Designing an antibody Fv against a Pseudomonas DUF3077 protein

A lone phenylalanine, set on a helix among glutamates and arginines, marks this site on the DUF3077 domain-containing protein from Pseudomonas. All structures and outcomes here are predictions from a model, and none has been checked by experiment.

Target: MPLAPLDEQLRTTLHDASLNNQVACITLVSAAQKIDDEELCEALFRTVAILRSDAERLAALAREASRGRIRRKP

Starting Fv: VH: QVQLKESGPDLVQPSQTLSLTCTVSGFSVSDHDMHWVRQPPGKGLEWVGTLRITGTAYYNSALKSRLSISRDTSKNQVFLKLSSLETEDTAMYYCTRFRIPSFFNYEEGYWGQGTSVTVSS VL: DIQMTQTTSSLSASLGDRVTFSCRASQDIYDRLNWYQQKPDGTVKLLIFYTKDLQSGVPSRFSGSGSGTDYSLTIANLEQEDFATYFCQQGRPSRSTFGSGTKLEIK

Predicted complex (target, then binder):
């Protein structure tokens, strides 16, 4: 069964946010490779770890929404 | 195909300088951080140093005063020089490119087979 | 410098067993934890990167977990080729450090 429109919007919002975090991680890793500042590199990889964790949690929530376990009220 | 091949002398004397070469095919050494890692007999892996993509070298603090890492991008080679050798420098020496920590698989890691170096009088 | 501690130097196990390796960092490494296998001939192979992501070509019986300072590698259903030494590594771009290794021996 397809999701109701609001539930599908929830699913795609969570999914897209997860993907945006993944794309941000690629960019930050690339930047860290191109700079010689050890402290800044450490901060960039610390940020990558946070974004990666969020991306995993958002993807898990998107899967729960696709299974109908999370719903939006009209 | 990616290959990292370490070469250099297998027996050297104390106080001499160790010179190792890592010859790389399948990618450019100017496009990736390149690392030297060693393993003394019966012991764990020890990071020796890193040559960043920028050309800046970082060294293990215990070795820094005796250590130089450089590259020749036209020959696609990375070099390790370790001066004032001691018997404790006896180890298997590896040239490596570490995998980049990301969601994507576009920055693979690779290890050479290693070259054995013995420092003995 | 970040110290990586593997307090167990060796483990004994039989074919088909499940084993778990532990690794502790001296400070938070923000999931930048890799696991390597080293065979007796000295070859080193990446198994797990970024705490739990499986390297291409590595069987799914290998898994990783952890966060902060405490990390684990688990091998389910041990096979003959799994008897090797396992190292953890904190994966900062420079000054990356390794644990001392845990050797997995056949019982």
């Amino acid at each position: 069964m397809p999701l109701a429109p609001l539930d599908e919007q929830l699913r795609t919002t969570l999914h897209d946010a997860s993907l945006n975090n993944q794309v941000a991680c690629i960019t930050l890793v690339s930047a860290a490779q191109k700079i010689d500042d050890e402290e800044l590199c450490e901060a960039l990889f610390r940020t990558v770890a946070i974004l990666r964790s969020d991306a995993e949690r958002l993807a898990a929530l998107a899967r729960e929404a696709s299974r109908g376990r999370i719903r939006r009220k009209p | 195909q990616v290959q990292l091949k370490e070469s250099g002398p297998d027996l050297v004397q104390p106080s001499q300088t160790l010179s190792l070469t890592c010859t790389v095919s399948g990618f450019s050494v100017s496009d990736h951080d390149m690392h030297w890692v060693r393993q003394p007999p019966g012991k764990g892996l020890e990071w020796v140093g890193t040559l960043r993509i920028t050309g800046t070298a970082y060294y293990n603090s215990a070795l820094k005063s005796r250590l130089s890492i450089s590259r020749d991008t036209s020959k696609n080679q990375v070099f390790l020089k370790l001066s004032s050798l001691e018997t404790e420098d006896t180890a298997m020496y590896y040239c490596t490119r570490f995998r980049i920590p990301s969601f994507f698989n576009y920055e693979e890691g690779y290890w050479g087979q290693g070259t054995s170096v013995t420092v003995s009088s | 410098d970040i110290q990586m501690t593997q307090t167990t130097s060796s483990l004994s196990a039989s074919l088909g067993d499940r084993v778990t390796f532990s690794c502790r960092a001296s400070q938070d490494i923000y999931d930048r934890l890799n696991w390597y296998q080293q065979k007796p001939d000295g070859t080193v192979k990446l198994l797990i990167f970024y705490t739990k992501d499986l390297q291409s070509g590595v069987p799914s019986r290998f898994s990783g977990s952890g966060s902060g300072t405490d990390y684990s590698l688990t091998i389910a259903n041990l096979e003959q080729e799994d008897f090797a030494t396992y190292f953890c590594q904190q994966g900062r771009p420079s000054r990356s450090t390794f644990g001392s290794g845990t050797k997995l021996e056949i019982k």

Residues are numbered sequentially along each chain, and the antibody's are marked heavy or light. Each variant is made from the parent, the best design so far, and compared with it.

Problem: What does light S94D do in CDR-L3?

Solution: The swap is predicted to be harmful. Serine donates a hydrogen bond to target E38, whereas aspartate brings a negative charge up against it. Repulsion is the likely cost, and light R95 also loses its close fit against E38. The parent stays.

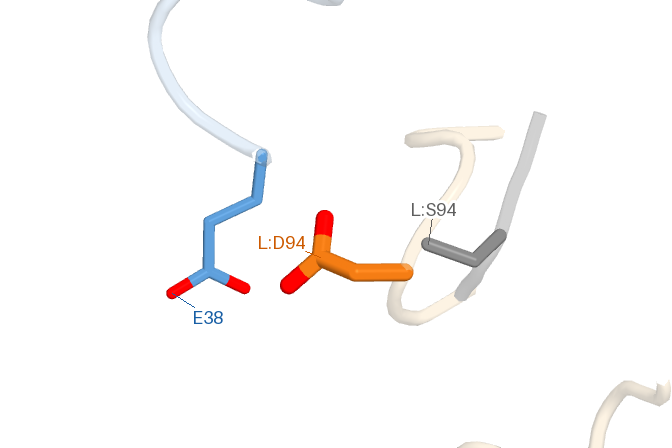
Light S94D beside target E38, with the old side chain gray, the new one orange and target residues blue. In every panel, a dashed line is a polar contact in that particular model; the discussion ignores those that don't recur across predictions.

Problem: How does heavy I100A + heavy S102Y fare in CDR-H3?

Solution: Predicted binding is essentially unchanged. Tyrosine lies against target I26, V29 and V48, where serine only grazed V29 and R52. Alanine, however, gives up isoleucine's contact with target Q33, and light Y50 leaves target A49. Gains and losses may cancel, but neither swap is tested alone, and neither is kept.

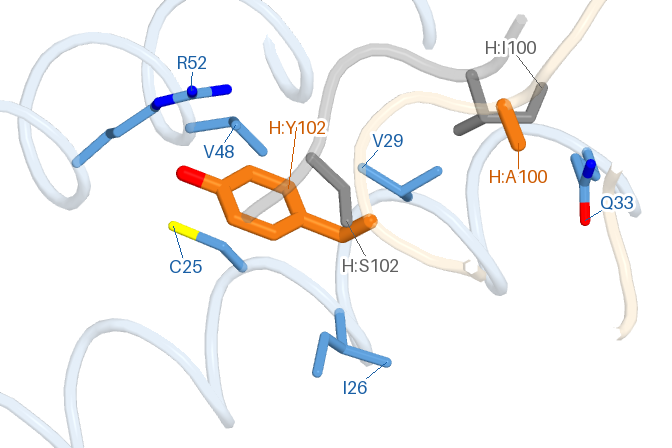
Heavy I100A + heavy S102Y with target C25, I26, V29, Q33, V48 and R52.

Problem: What follows from heavy F103L, also in CDR-H3?

Solution: It is predicted to be harmless, with no clear gain. Leucine keeps the ring's contacts with target Q22 and C25 and trades target R52 for I26, while heavy F104 slips off Q22. Either hydrophobic side chain seems to serve, and the parent keeps phenylalanine.

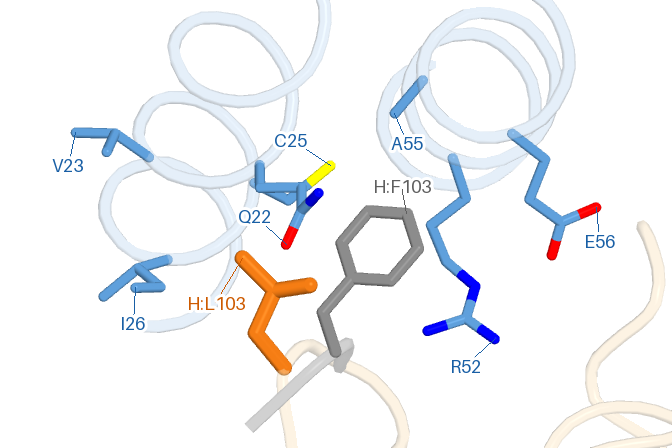
Heavy F103L with target Q22, V23, C25, I26, R52, A55 and E56.

Problem: What happens with light Y50A in CDR-L2?

Solution: Predicted binding is improved. Tyrosine rested against target A49 and R52 and hydrogen-bonded to the A49 backbone, while alanine only brushes R52. Heavy F104 also loses target Q22, and light R32 loses target F45. These losses do not explain the gain, though the bulky ring may have constrained how the Fv sits. This variant becomes the parent.

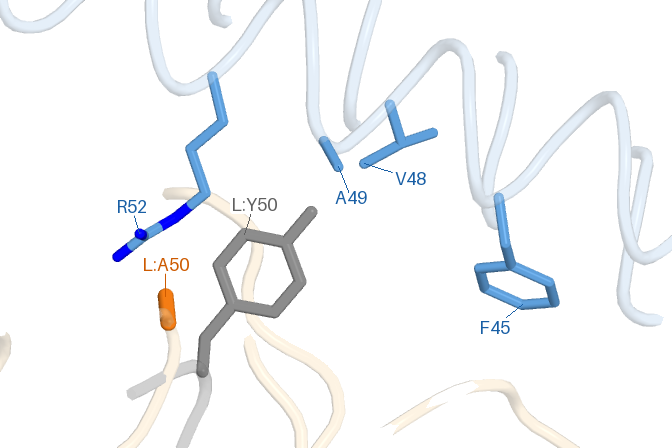
Light Y50A with target F45, V48, A49 and R52.

Problem: How does light G91D in CDR-L3 compare?

Solution: It is inferior by the score. Neither residue holds a steady target contact, so the effect appears indirect. Light R32 loses its salt bridge to target E42 and light R95 loosens against target E38, although R32 gains target F45 and heavy I100 gains target Q33. Aspartate may distort the loop or compete for nearby arginines. Glycine stays.

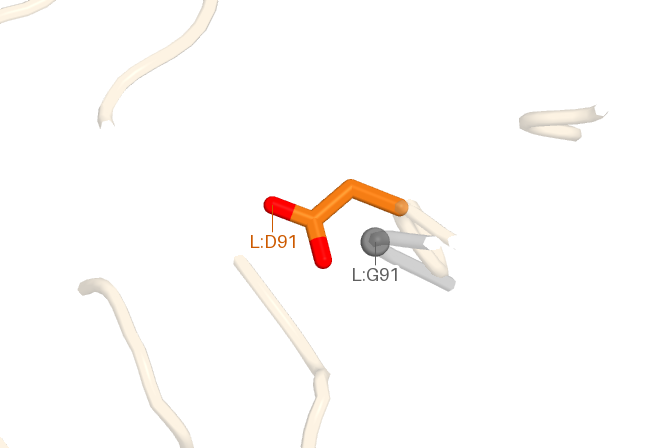
Light G91D, with the old binder laid onto the new pose and no target residue close enough to draw.

Problem: What is the effect of light R95Y in CDR-L3?

Solution: It is predicted to diminish binding. Arginine lies along target E38 and forms a salt bridge with it, but the neutral tyrosine hardly reaches it. New contacts elsewhere, including heavy T54 with target I35, apparently cannot make up for the lost charge pair. Arginine is retained.

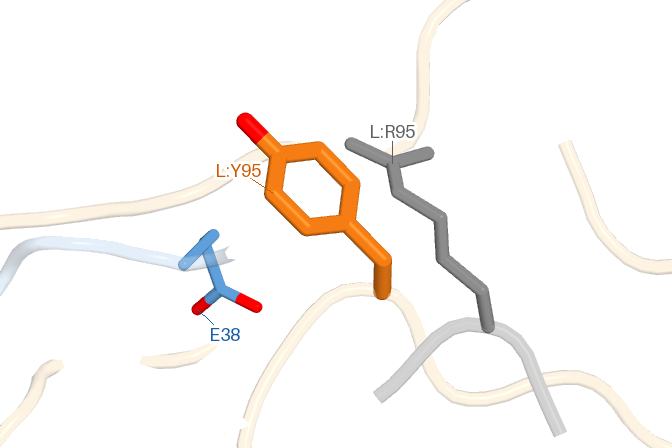
Light R95Y beside target E38.

Problem: What comes of heavy N105G in CDR-H3?

Solution: Predicted binding stays about level. Neither asparagine nor glycine engages the target steadily, which suggests this side chain adds little to the interface. The swap is not carried forward.

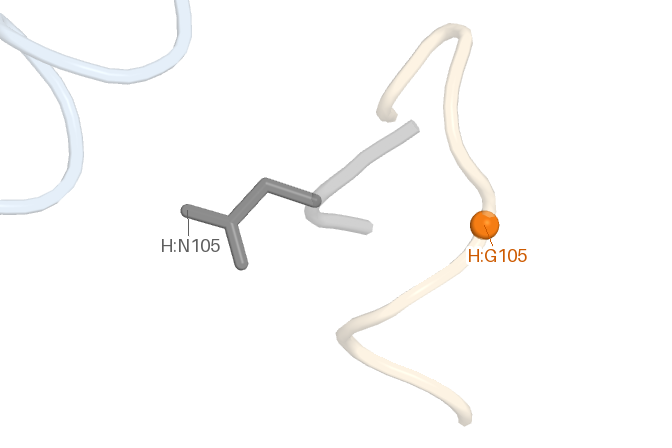
Heavy N105G, with the old binder laid onto the new pose and no target residue near enough to show.

Problem: What about heavy S102D + light R32K, in CDR-H3 and CDR-L1?

Solution: Together they are predicted to be harmful. Lysine keeps the positive charge but only skims target E42, losing arginine's salt bridge there and its contact with target A49. Aspartate retains a faint touch on target R52 and drops serine's slight contacts with target C25, I26 and V29. Heavy I100 gains target F45. The lost bridge is a plausible cause, but the swaps cannot be separated, and both are discarded.

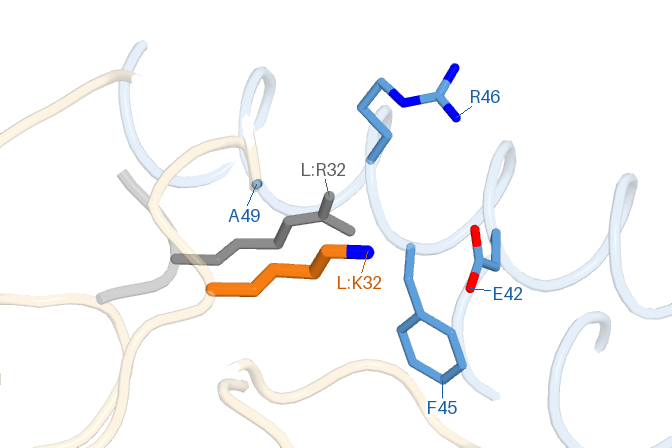
Light R32K with target E42, F45, R46 and A49.

Problem: How does light Y30R in CDR-L1 turn out?

Solution: Predicted binding is reduced. Both side chains lie against target R46, but arginine puts one positive charge beside another. A neutral ring probably suits this neighbor better, and tyrosine remains.

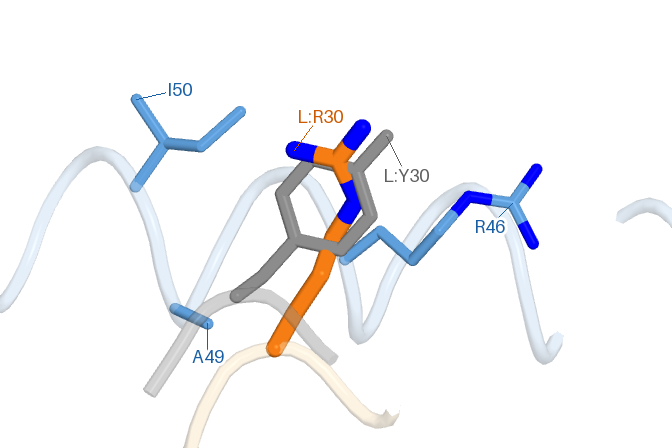
Light Y30R with target R46, A49 and I50.

Problem: What does heavy P101I do in CDR-H3?

Solution: It is predicted to be neutral. Proline grazes target V48 and R52, and isoleucine settles more firmly against R52. That added contact seems to be worth little, so the parent keeps proline.

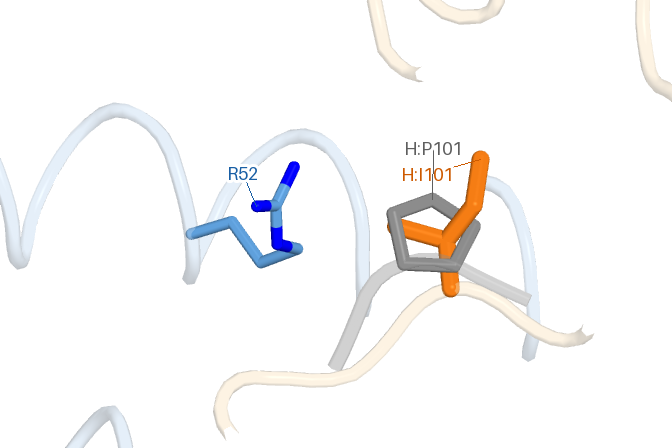
Heavy P101I beside target R52.

Problem: What results from light F49V in the framework?

Solution: The variant is inferior by the score. Phenylalanine just reaches target R52, and valine makes no steady contact. So faint a contact hardly explains the drop, and the ring may instead support the neighboring loops. It stays.

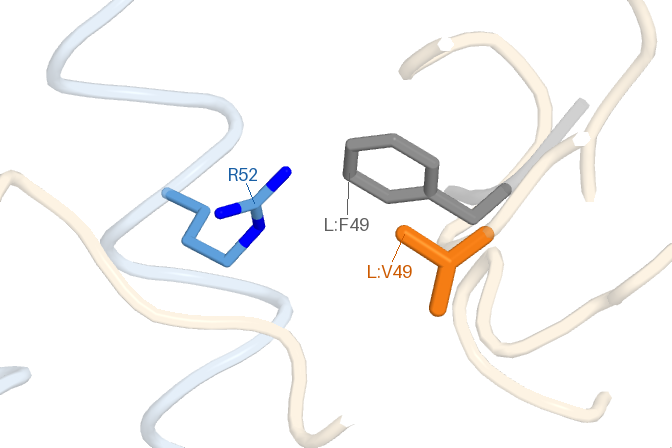
Light F49V near target R52.

Problem: How does light R92H fare in CDR-L3?

Solution: It is predicted to diminish binding. Arginine lies against target E42 and forms a salt bridge with it. Histidine, shorter and mostly uncharged, only brushes target E38 and E42, apparently offering nothing in exchange for the bridge. The parent stands.

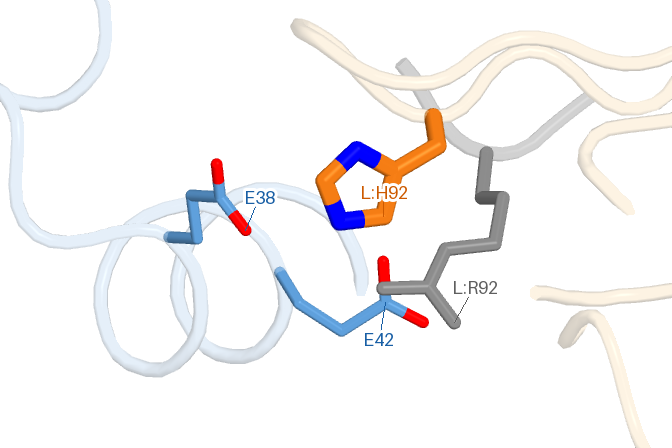
Light R92H with target E38 and E42.

Problem: What happens with light R92Y + light P93S in CDR-L3?

Solution: The pair is predicted to boost binding. Tyrosine forgoes the salt bridge but spreads across target E42, F45 and R46, hydrogen-bonding to R46. Serine gives up proline's contact with F45 and only grazes E42. Light R32 trades its own E42 bridge for contact with F45, heavy I100 shifts from target V29 to Q33, and heavy I53 leaves Q33. This comparison alone cannot divide the credit, and both swaps enter the parent.

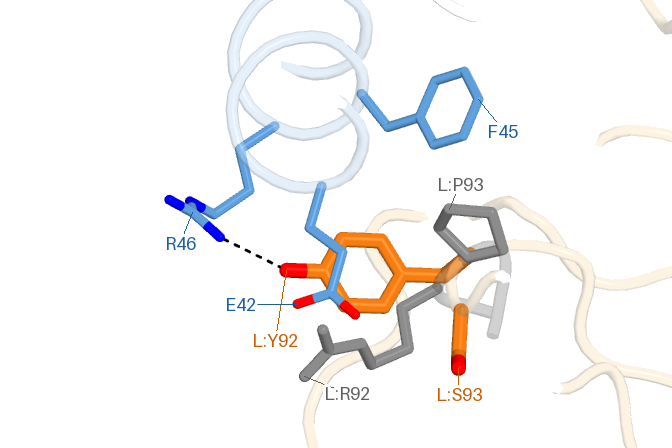
Light R92Y + light P93S with target E42, F45 and R46.

Problem: What does light Y92R do, with light S93 left in place?

Solution: Predicted binding is reduced. The salt bridge to target E42 returns, but the broad contact with E42, F45 and R46 goes, along with the hydrogen bond. Heavy I53 regains target Q33, and heavy I100 moves from Q33 to target V29 and F45. This isolates the tyrosine's value alongside light S93, suggesting that its coverage outweighs the charge pair. Tyrosine stays.

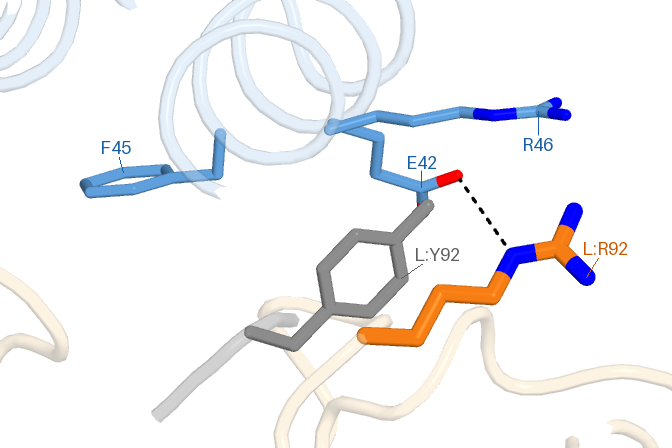
Light Y92R with target E42, F45 and R46.

Problem: What is the effect of heavy F98E in CDR-H3?

Solution: It is predicted to be helpful. Phenylalanine had no steady target contact, and glutamate only brushes target Q33. Nearby, however, the heavy R99 backbone gains a hydrogen bond to Q33 and heavy P101 settles onto target I26 and V29, while heavy I100 leaves Q33. The benefit probably comes from repositioning the loop. This variant becomes the parent.

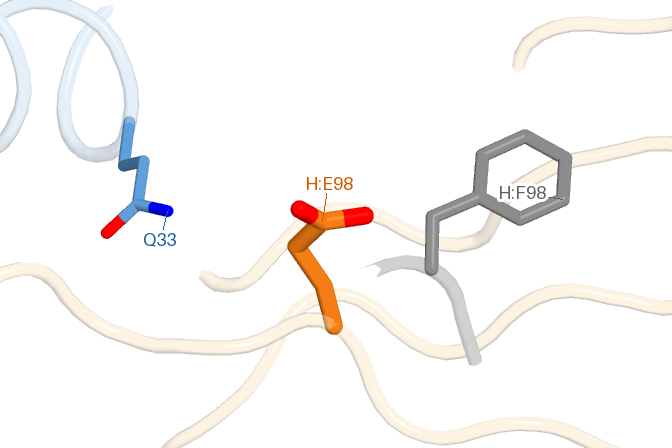
Heavy F98E beside target Q33.

Problem: How does light Y92V in CDR-L3 compare?

Solution: It is inferior by the score. Valine keeps contact with target F45 but loses E42 and R46, including the hydrogen bond. Light Y30 moves from target A49 to E42 and heavy R52 gains a salt bridge to target D36, while light S94 and R95 lose their contact and salt bridge, respectively, with target E38. A small hydrophobic group seems unable to replace the ring's reach and hydroxyl. The parent is retained.

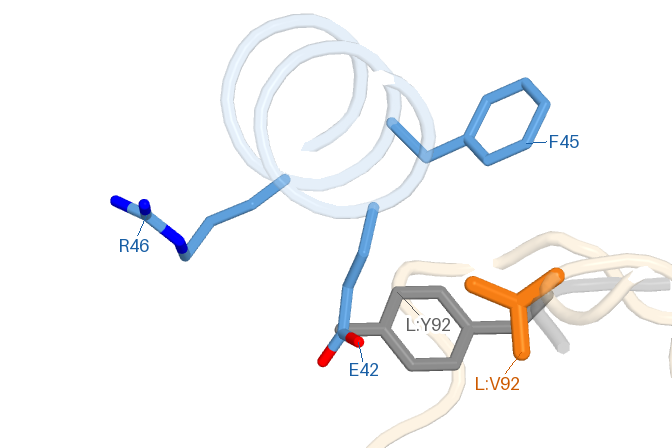
Light Y92V with target E42, F45 and R46.

The best design carries heavy F98E + light Y50A + light R92Y + light P93S. It is far superior to the start by the score, and its interface is predicted with confidence.

Final Fv: VH: QVQLKESGPDLVQPSQTLSLTCTVSGFSVSDHDMHWVRQPPGKGLEWVGTLRITGTAYYNSALKSRLSISRDTSKNQVFLKLSSLETEDTAMYYCTRERIPSFFNYEEGYWGQGTSVTVSS VL: DIQMTQTTSSLSASLGDRVTFSCRASQDIYDRLNWYQQKPDGTVKLLIFATKDLQSGVPSRFSGSGSGTDYSLTIANLEQEDFATYFCQQGYSSRSTFGSGTKLEIK

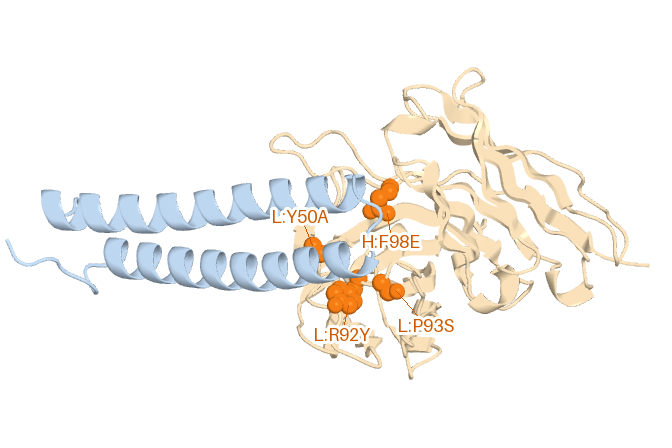
The whole final complex, with the target pale blue, the binder pale orange and side chains that differ from the start as orange spheres.

What does this target want? The predictions favor a tyrosine at light 92 spanning target E42, F45 and R46, flanked by light Y30 against R46 and A49 and light R32 against F45. At target E38 they favor a positive partner, light R95, with a neutral serine at light 94. Near target R52 they prefer alanine to tyrosine at light 50, while light D53 and K52 form salt bridges with target R52 and E56, respectively.

On the heavy chain, the modelled interface uses hydrogen bonds from heavy R52, T54, T56 and Y58 to the target stretch from A32 to D36, though these positions are never varied. Nonpolar side chains at heavy 101 and 103 cover target V23, I26, V29 and S30, and glutamate at heavy 98 appears to help seat that loop.

The predictions argue against an acid beside target E38, an arginine at light 30 facing target R46, and giving up a salt bridge without a good replacement. They also favor keeping light G91 and F49, which seem to matter despite little or no direct contact.